# A helical minibinder against O-acetyl-ADP-ribose deacetylase

The starting design is a 65-residue minibinder that lays two helices against O-acetyl-ADP-ribose deacetylase, also called regulator of RNase III. Nothing here is measured in a lab: structures and outcomes alike come from computation.

Target sequence: MVDVTVTPEPVTELPDNTIFVFGSNKAGFHGGGAARYAHQHFGAEWGVGDGATGRCYAIDTMSGWEEMRAAVERFLAYAAEHPDLTFWVSRLGTGIAGYPVTEVASLFTHHGDNVVLPASFQTH

Starting design: QLPLRFKGPGKFRSAAEYQAFAEANFDRAKRYVASGRMTRAQFKEWADEFHDVVQREFDELLKNQ

A model of the two together, with the target as the first chain:
Amino acid sequence: MVDVTVTPEPVTELPDNTIFVFGSNKAGFHGGGAARYAHQHFGAEWGVGDGATGRCYAIDTMSGWEEMRAAVERFLAYAAEHPDLTFWVSRLGTGIAGYPVTEVASLFTHHGDNVVLPASFQTH
Amino acid sequence: QLPLRFKGPGKFRSAAEYQAFAEANFDRAKRYVASGRMTRAQFKEWADEFHDVVQREFDELLKNQ
């Protein structure tokens, strides 16, 4: 069974009522990595780089830090509005976008109970 | 199938070049959708074809690294 306290690495299946949250770019080009997998399997849409589609939520990590911070804030507000869904956050922003894990983790410090983080974002 | 045509650049020199090329073409195609020159269904078909072409060329870059 999936551990709901930690986002699996990698995510290959989603439980019922679960949304995959992945790092995107503004254009919505989902060419590789988690974005390609989300496009192939979880309903990520070409051309959509921010917000919910299908069983996933895209966060633009490629337009600079201030834009990423704002995108995470929009995500957290969206998650708070959908308490019956569970959101599995990937290690977004730490790959091609190149941000340090500790900086990205700090964006998620205040989140609702329905937001699940990967192990690396759960620092003390 | 669509009036918006593309050619792969032939050879990407870096992942950054691949990403920038892909995003620029997506932005162009999205403008076609916004202006009514392409439907959303046509865009999705175009995007699948575009990705197939540029991913093939990017995979060649990775082999040469």

The binder sits mostly on loops. Its Tyr18, Ala22, Phe26, Phe50, His51 and Val54 surround the target's Phe29, while its Phe26, Phe43, Ala47, Asp48 and His51 meet the target's Trp46. The binder's Glu23 rests against target Asn25 and Ala27, and its Lys30 and His51 make hydrogen bonds to the target's backbone.

Each candidate is built from, and compared with, the best design so far, which we call the template.

## Candidate 1: K30N

The K30N variant is predicted to bind far more weakly than the template. The binder's Lys30, on the first helix, hydrogen-bonds to the backbone of target Ala27 and Gly47, bridging two loops. With asparagine there, the complex cannot be placed reliably, so we have no new contacts to read. The likely problem is a side chain too short to reach both loops.

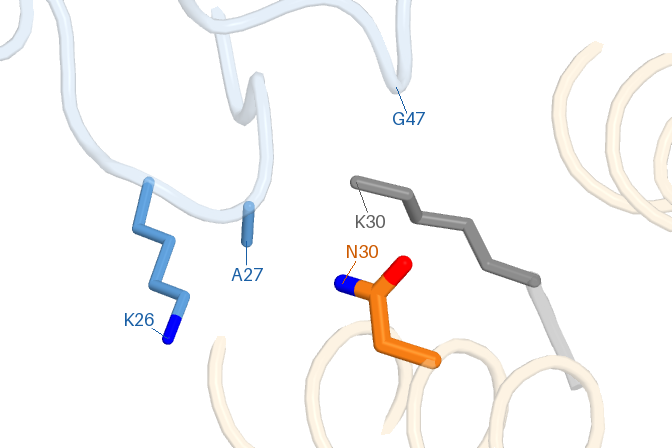
K30N beside target Lys26, Ala27 and Gly47, with the old side chain in gray, the new one in orange and target residues in blue. Here and below, any dashes link polar atoms that lie close in one sampled model; the text goes by what most predictions agree on, which may be fewer bonds.

## Candidate 2: F26H

F26H appears to leave the predicted affinity much lower. The binder's Phe26 lies at the center of the interface, touching target Ala27, Gly28, Phe29, Trp46 and Gly47. The histidine variant finds no dependable binding mode. A smaller, polar ring would probably fill this largely nonpolar site poorly and cost more to strip of water.

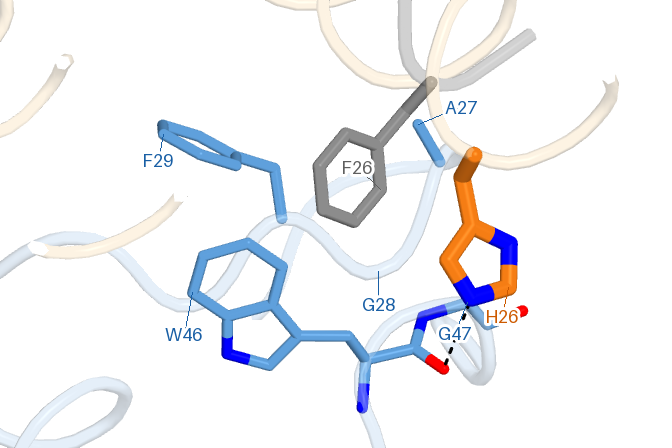
F26H among target Ala27, Gly28, Phe29, Trp46 and Gly47.

## Candidate 3: V54L

Our model suggests that V54L severely hinders recognition of the target. The binder's Val54, on the second helix, rests against target Phe29; with leucine, the binder's position becomes uncertain. Both side chains are hydrophobic, so shape is the natural suspect: the longer leucine may crowd Phe29 or the binder residues around it.

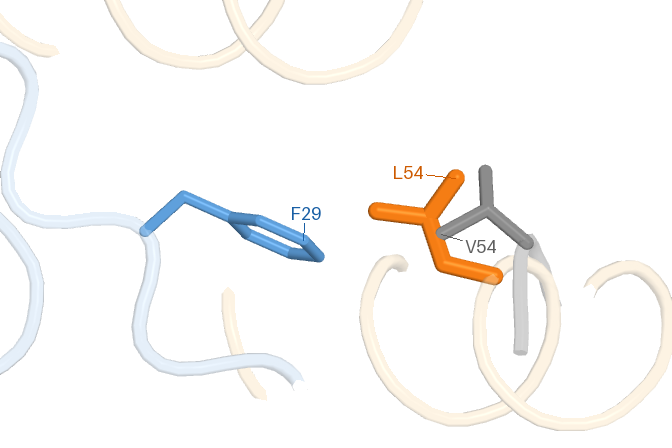
V54L near target Phe29, with the variant superimposed on the earlier design's pose.

## Candidate 4: K44N

For K44N, the predicted effect on binding is favorable. The binder's Lys44, on the second helix, only grazes target Trp46, and asparagine does the same. A long, charged side chain gives way to a short, neutral one, but the contacts do not explain the gain. Asn44 goes into the template.

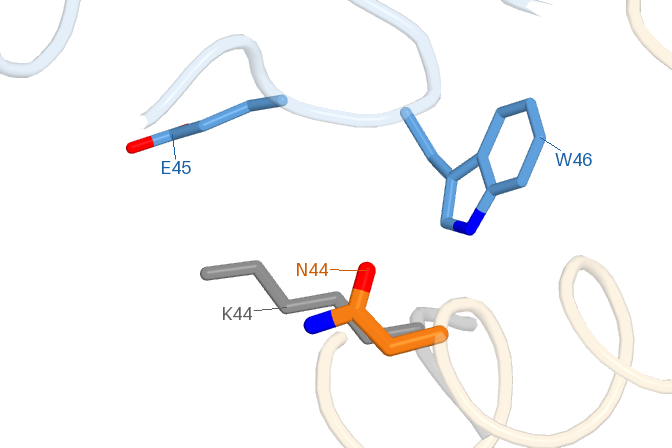
K44N near target Glu45 and Trp46.

## Candidate 5: D48E

The D48E variant is about equal to the template in predicted binding. The binder's Asp48 hydrogen-bonds to target Trp46. Glutamate, one methylene longer, keeps that bond, lies against the ring, and also reaches a target helix, forming a salt bridge with Arg36 and a hydrogen bond to His39. Perhaps the cost of ordering a more flexible side chain offsets these additions. The template keeps Asp48.

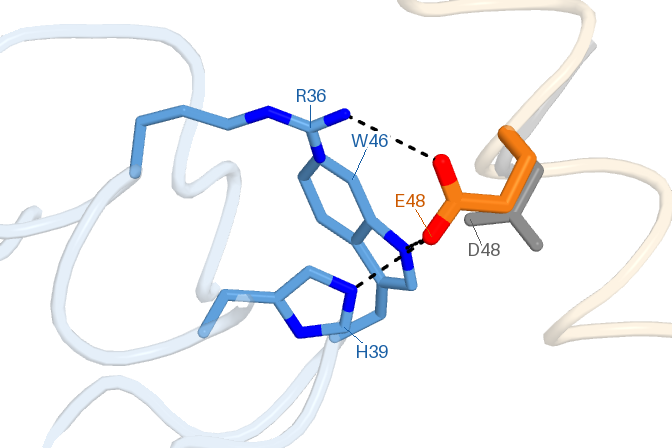
D48E with target Arg36, His39 and Trp46.

## Candidate 6: Y18F

Y18F would seem to leave affinity far lower, going by the prediction. The binder's Tyr18, on the first helix, leans on target Phe29, and removing just its hydroxyl leaves no trustworthy model of the complex. The hydroxyl evidently matters, though the ring contact seen in this template does not tell us why.

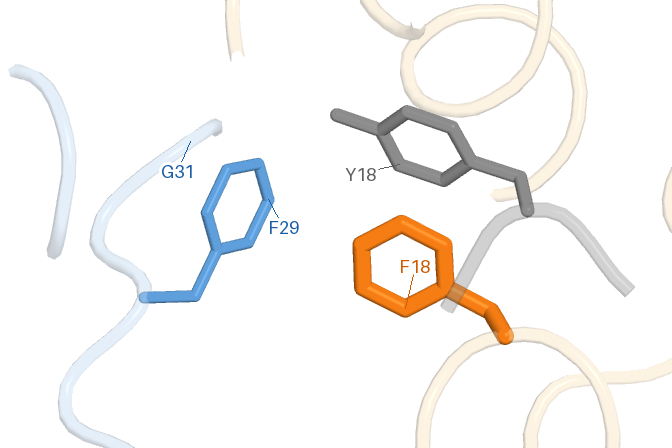
Y18F beside target Phe29 and Gly31.

## Candidate 7: K30H

The model suggests that K30H hinders recognition. Like lysine, the binder's His30 hydrogen-bonds to the backbone of target Ala27 and touches target Gly47, but the bond to the Gly47 backbone is gone. The binder's Phe26 also loses touch with that glycine. Together with K30N, this suggests that tying the two loops together takes the reach of lysine, and possibly its charge.

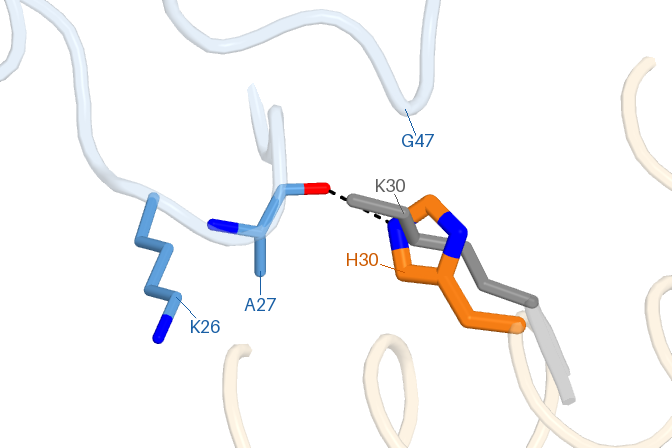
K30H beside target Lys26, Ala27 and Gly47.

## Candidate 8: F26W

The computed effect of F26W on binding is strongly unfavorable. The binder's Phe26 fits between the target's Phe29 and Trp46 loops, whereas the tryptophan variant settles into no reliable arrangement. Since both a smaller ring and a larger one fare badly, and both bring a polar NH, the site seems closely matched to a plain phenyl group.

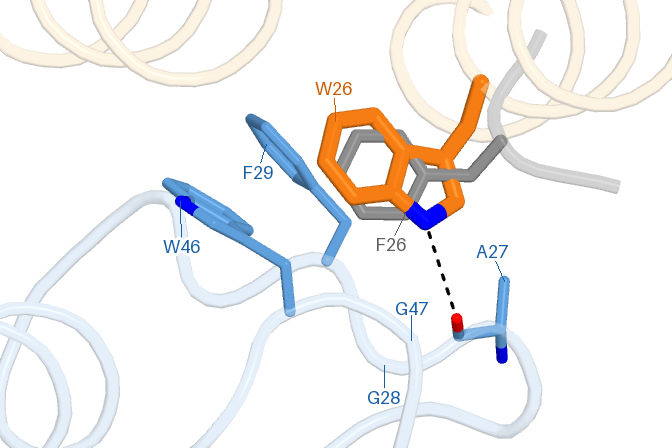
F26W among target Ala27, Gly28, Phe29, Trp46 and Gly47.

## Candidate 9: F50Y

The F50Y variant is expected to be a much weaker binder than the template. The binder's Phe50, on the second helix, presses against target Phe29. Tyrosine holds no consistent contact with the target, and the binder's Phe26 loses target Gly47. The added hydroxyl may find neither room nor a partner in this hydrophobic cluster, displacing the ring.

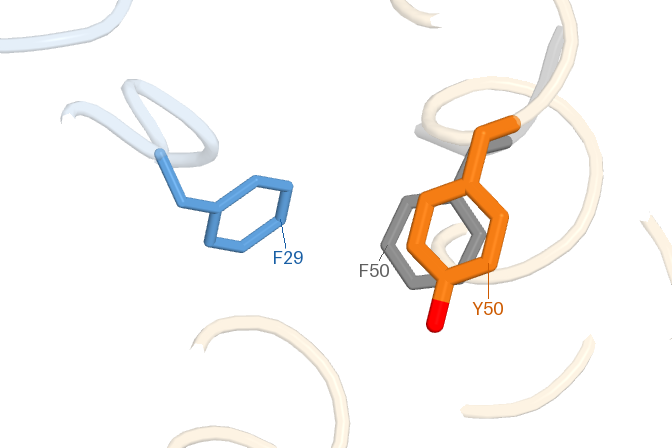
F50Y next to target Phe29.

## Candidate 10: F50V

F50V also seems to leave the modelled affinity much lower. Valine at binder position 50 gives up the contact with target Phe29 and makes no lasting replacement. It is nonpolar, but presumably too short. Both substitutions here lose the same contact, which argues that the position needs the size of phenylalanine as well as its nonpolar character.

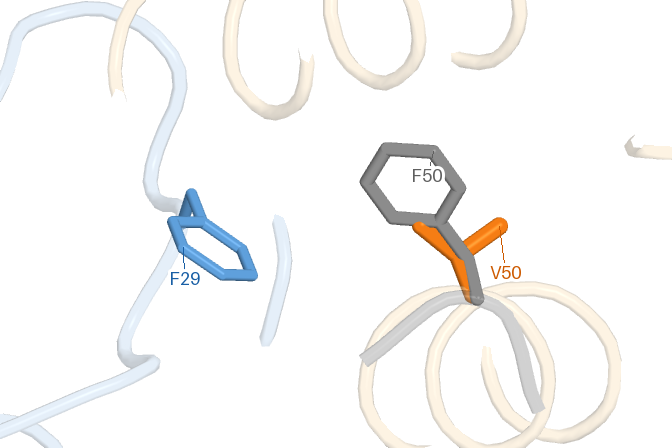
F50V next to target Phe29.

## Candidate 11: Q19N and A22G

Our model suggests that Q19N and A22G together enhance recognition. Both are on the binder's first helix. Gln19 only brushes target Asn25, Met62 and Ile96, while the shorter Asn19 hydrogen-bonds to Asn25 and rests on Ile96. Gly22 keeps little of the contact that alanine makes with target Phe29.

Elsewhere, the binder's Tyr18 now touches target Gly31 and hydrogen-bonds to its backbone, and the binder's Gln55 meets target Arg36. Smaller side chains may let the helix settle more snugly, but we cannot divide the credit between them. Both substitutions are carried forward.

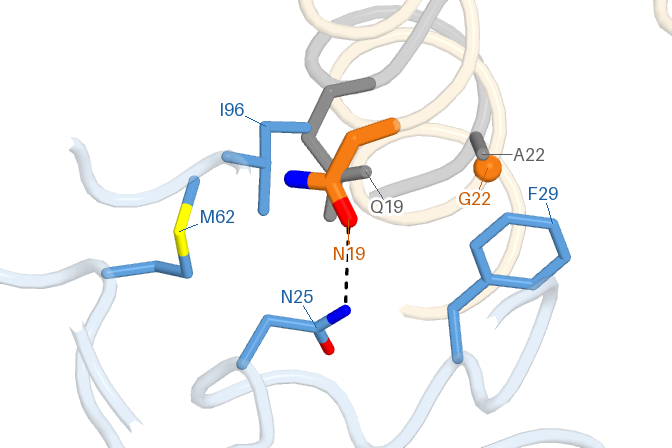
Q19N and A22G with target Asn25, Phe29, Met62 and Ile96.

## Candidate 12: G22A and Q55R

For G22A with Q55R, the predicted effect is strongly unfavorable. The binder's restored Ala22 regains target Phe29. The binder's Gln55 lies against target Arg36 and hydrogen-bonds to it, but Arg55 has no stable partner, plausibly because the two positive charges repel.

Binder Val54, Phe58 and Leu62 pick up target Phe29, Gly31 and Ile96, respectively. Meanwhile binder Tyr18 lets go of target Gly31, and binder Asn19 loses its bond to target Asn25. The binder seems to have shifted, and either substitution could be responsible.

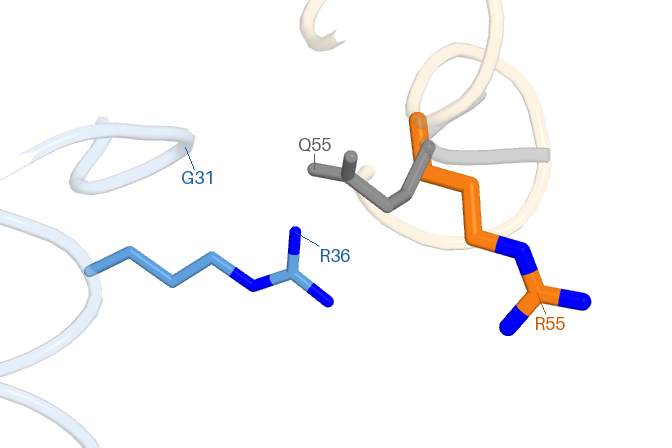
Q55R near target Gly31 and Arg36.

## Candidate 13: Y18F

Made on the current template, the Y18F variant is a weaker binder by prediction. The binder's Phe18 still touches target Phe29 and Gly31, but it cannot make tyrosine's hydrogen bond to the Gly31 backbone. Binder Asn19 also slips off target Ile96. The lost bond is a reasonable explanation here, though probably a partial one, since the hydroxyl also matters in candidate 6, whose template does not show that bond.

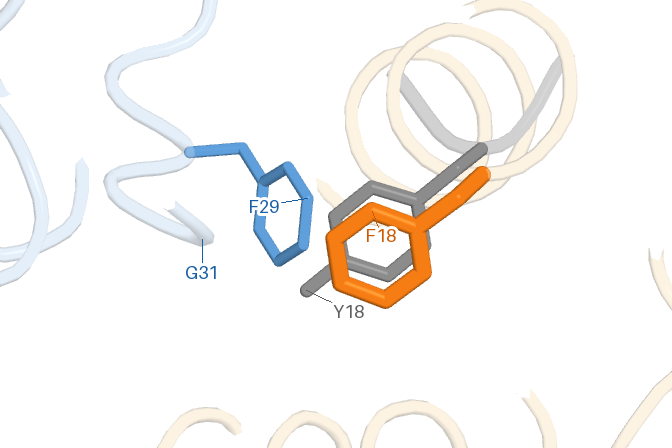
Y18F beside target Phe29 and Gly31.

## Candidate 14: D48E

On this template, D48E seems to leave predicted affinity about where it was. The binder's Glu48 preserves aspartate's hydrogen bond to target Trp46, adds contact with its ring and bonds to target His39, this time without a salt bridge to Arg36. Either acid appears to serve, and the extra contacts again bring no clear benefit. Asp48 stays.

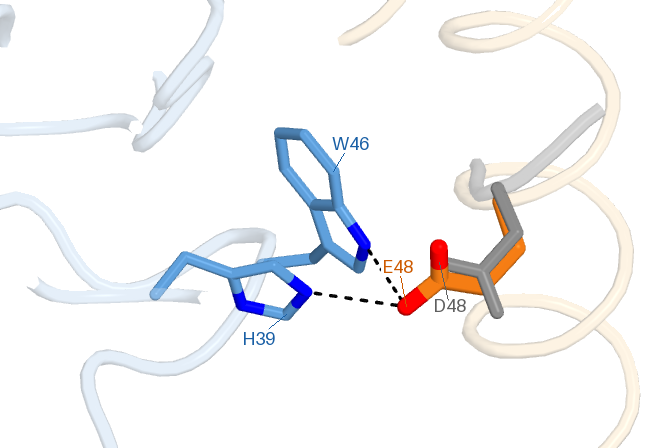
D48E with target His39 and Trp46.

## Candidate 15: A47I

Our model suggests that A47I greatly hinders recognition. The binder's Ala47 sits against target Trp46, and so does isoleucine, but the first helix rearranges its contacts. Binder Ala15 and Tyr18 gain target Ile96, and binder Glu23 gains target Phe29. Binder Tyr18 loses target Gly31, and binder Asn19 its bond to target Asn25. The bulky, branched side chain probably acts as a wedge, tilting the binder away from those hydrogen bonds.

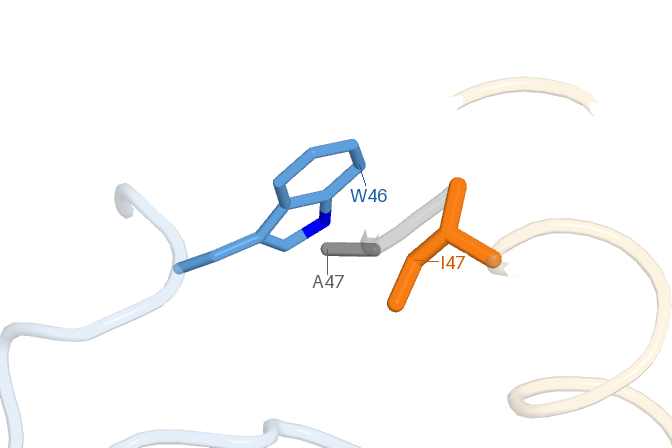
A47I against target Trp46.

## Candidate 16: E57P

The computed effect of E57P is favorable for binding. Neither glutamate nor proline at this position on the binder's second helix makes lasting contact with the target. Nearby, though, binder Asp59 gains a salt bridge with target Arg36, while binder Gln55 no longer lies against that arginine. Proline tends to bend or interrupt a helix, and may here turn Asp59 toward its partner. Pro57 joins the template.

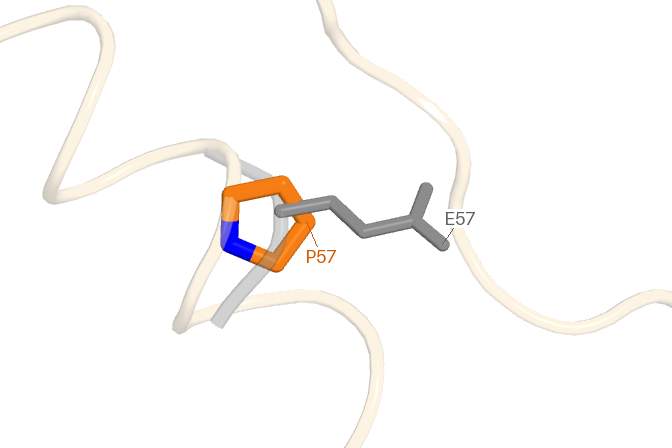
E57P, with no target residue close enough to be drawn.

## Candidate 17: R40H

The R40H variant is predicted to be far weaker than the template in binding. The binder's Arg40, on the second helix, hydrogen-bonds to the backbone of target Trp46; the shorter histidine keeps no hold on the target. Binder Asn19, Glu23 and Asn44 gain target Met62, Phe29 and Trp46, respectively, but the hydrogen bonds from binder Tyr18 to target Gly31 and binder Asn19 to target Asn25 disappear. Arginine may be a tether that keeps the whole binder in register.

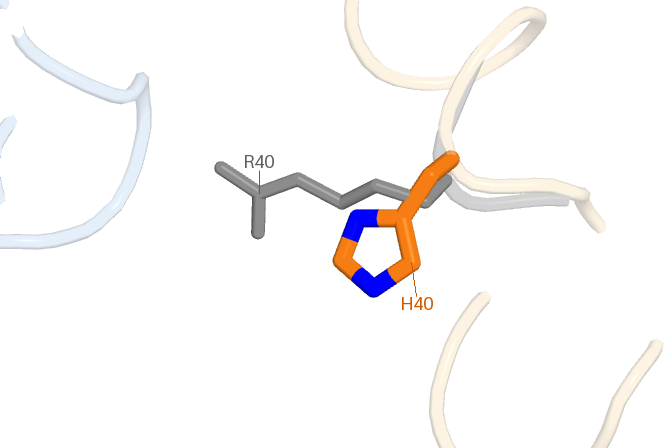
R40H, with the old binder superimposed on the new pose and no target residue near enough to be drawn.

## Candidate 18: A15I

It would seem that A15I leaves the computed affinity lower. The binder's Ala15, on the first helix, touches target Ile96. Isoleucine does too, but binder Asn19 loses both Ile96 and its bond to target Asn25, and binder Phe26 loses target Gly47. A larger side chain facing a hydrophobic partner sounds attractive, yet here it probably props the helix away from the surface.

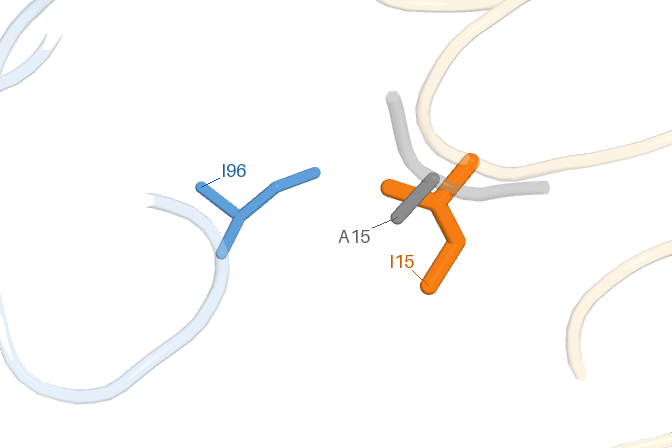
A15I against target Ile96.

## Candidate 19: E23V and D48V

The model suggests that E23V and D48V together hinder recognition. At binder position 23, valine keeps glutamate's contacts with target Asn25 and Ala27. At binder position 48, valine cannot make aspartate's hydrogen bond to target Trp46 and only skims it. That lost bond is a plausible cause, but the pair also removes two negative charges, and neither substitution is tested alone.

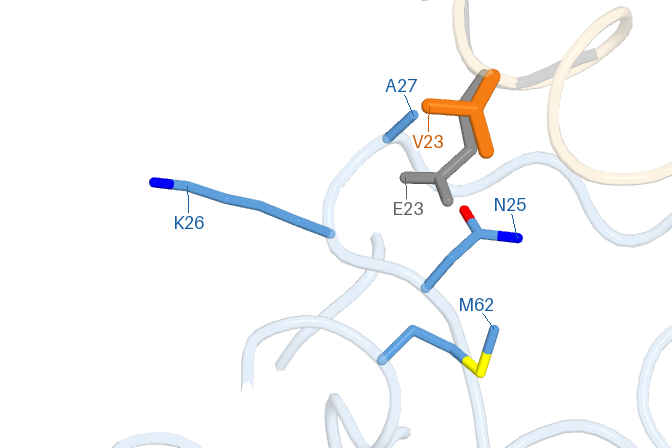
E23V near target Asn25, Lys26, Ala27 and Met62.

## The final design and what this target wants

The best design is candidate 16, which carries Q19N, A22G, K44N and E57P. It is predicted to bind far better than the starting design, and its interface is modelled with confidence.

Final design: QLPLRFKGPGKFRSAAEYNAFGEANFDRAKRYVASGRMTRAQFNEWADEFHDVVQRPFDELLKNQ

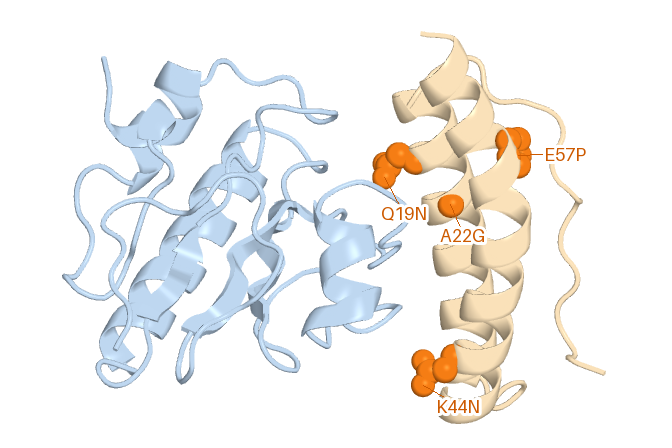
The whole final complex, with the target in pale blue, the binder in pale orange and the side chains that differ from the start as orange spheres.

The predictions favor a closely fitted core around the target's Phe29 and Trp46. On the binder, that means phenylalanine at 26 and 50, alanine at 47 and valine rather than leucine at 54, with alanine at 15 facing target Ile96. Binder Phe43 and His51 also contribute contacts, but their tolerance is untested.

Around that core, the predictions favor polar side chains that reach the target's loop backbone: binder Tyr18 to Gly31, binder Lys30 to Ala27 and Gly47, and binder Arg40 to Trp46. Either aspartate or glutamate at binder position 48 can bond to target Trp46. Binder Asn19, bonded to target Asn25, is favored as a pair with Gly22. Asn44 and Pro57 seem to help indirectly, the latter perhaps by bringing binder Asp59 to target Arg36.

What the predictions disfavor is extra bulk at close contacts, changes to the core phenyl rings, and shortening or removing the groups that bond to the target's backbone. A positive charge facing target Arg36 is also suspect, though seen only alongside another substitution. New contacts alone are a poor guide: several of the weakest candidates in the model gain some while losing the hydrogen bonds that appear to hold the first helix in place.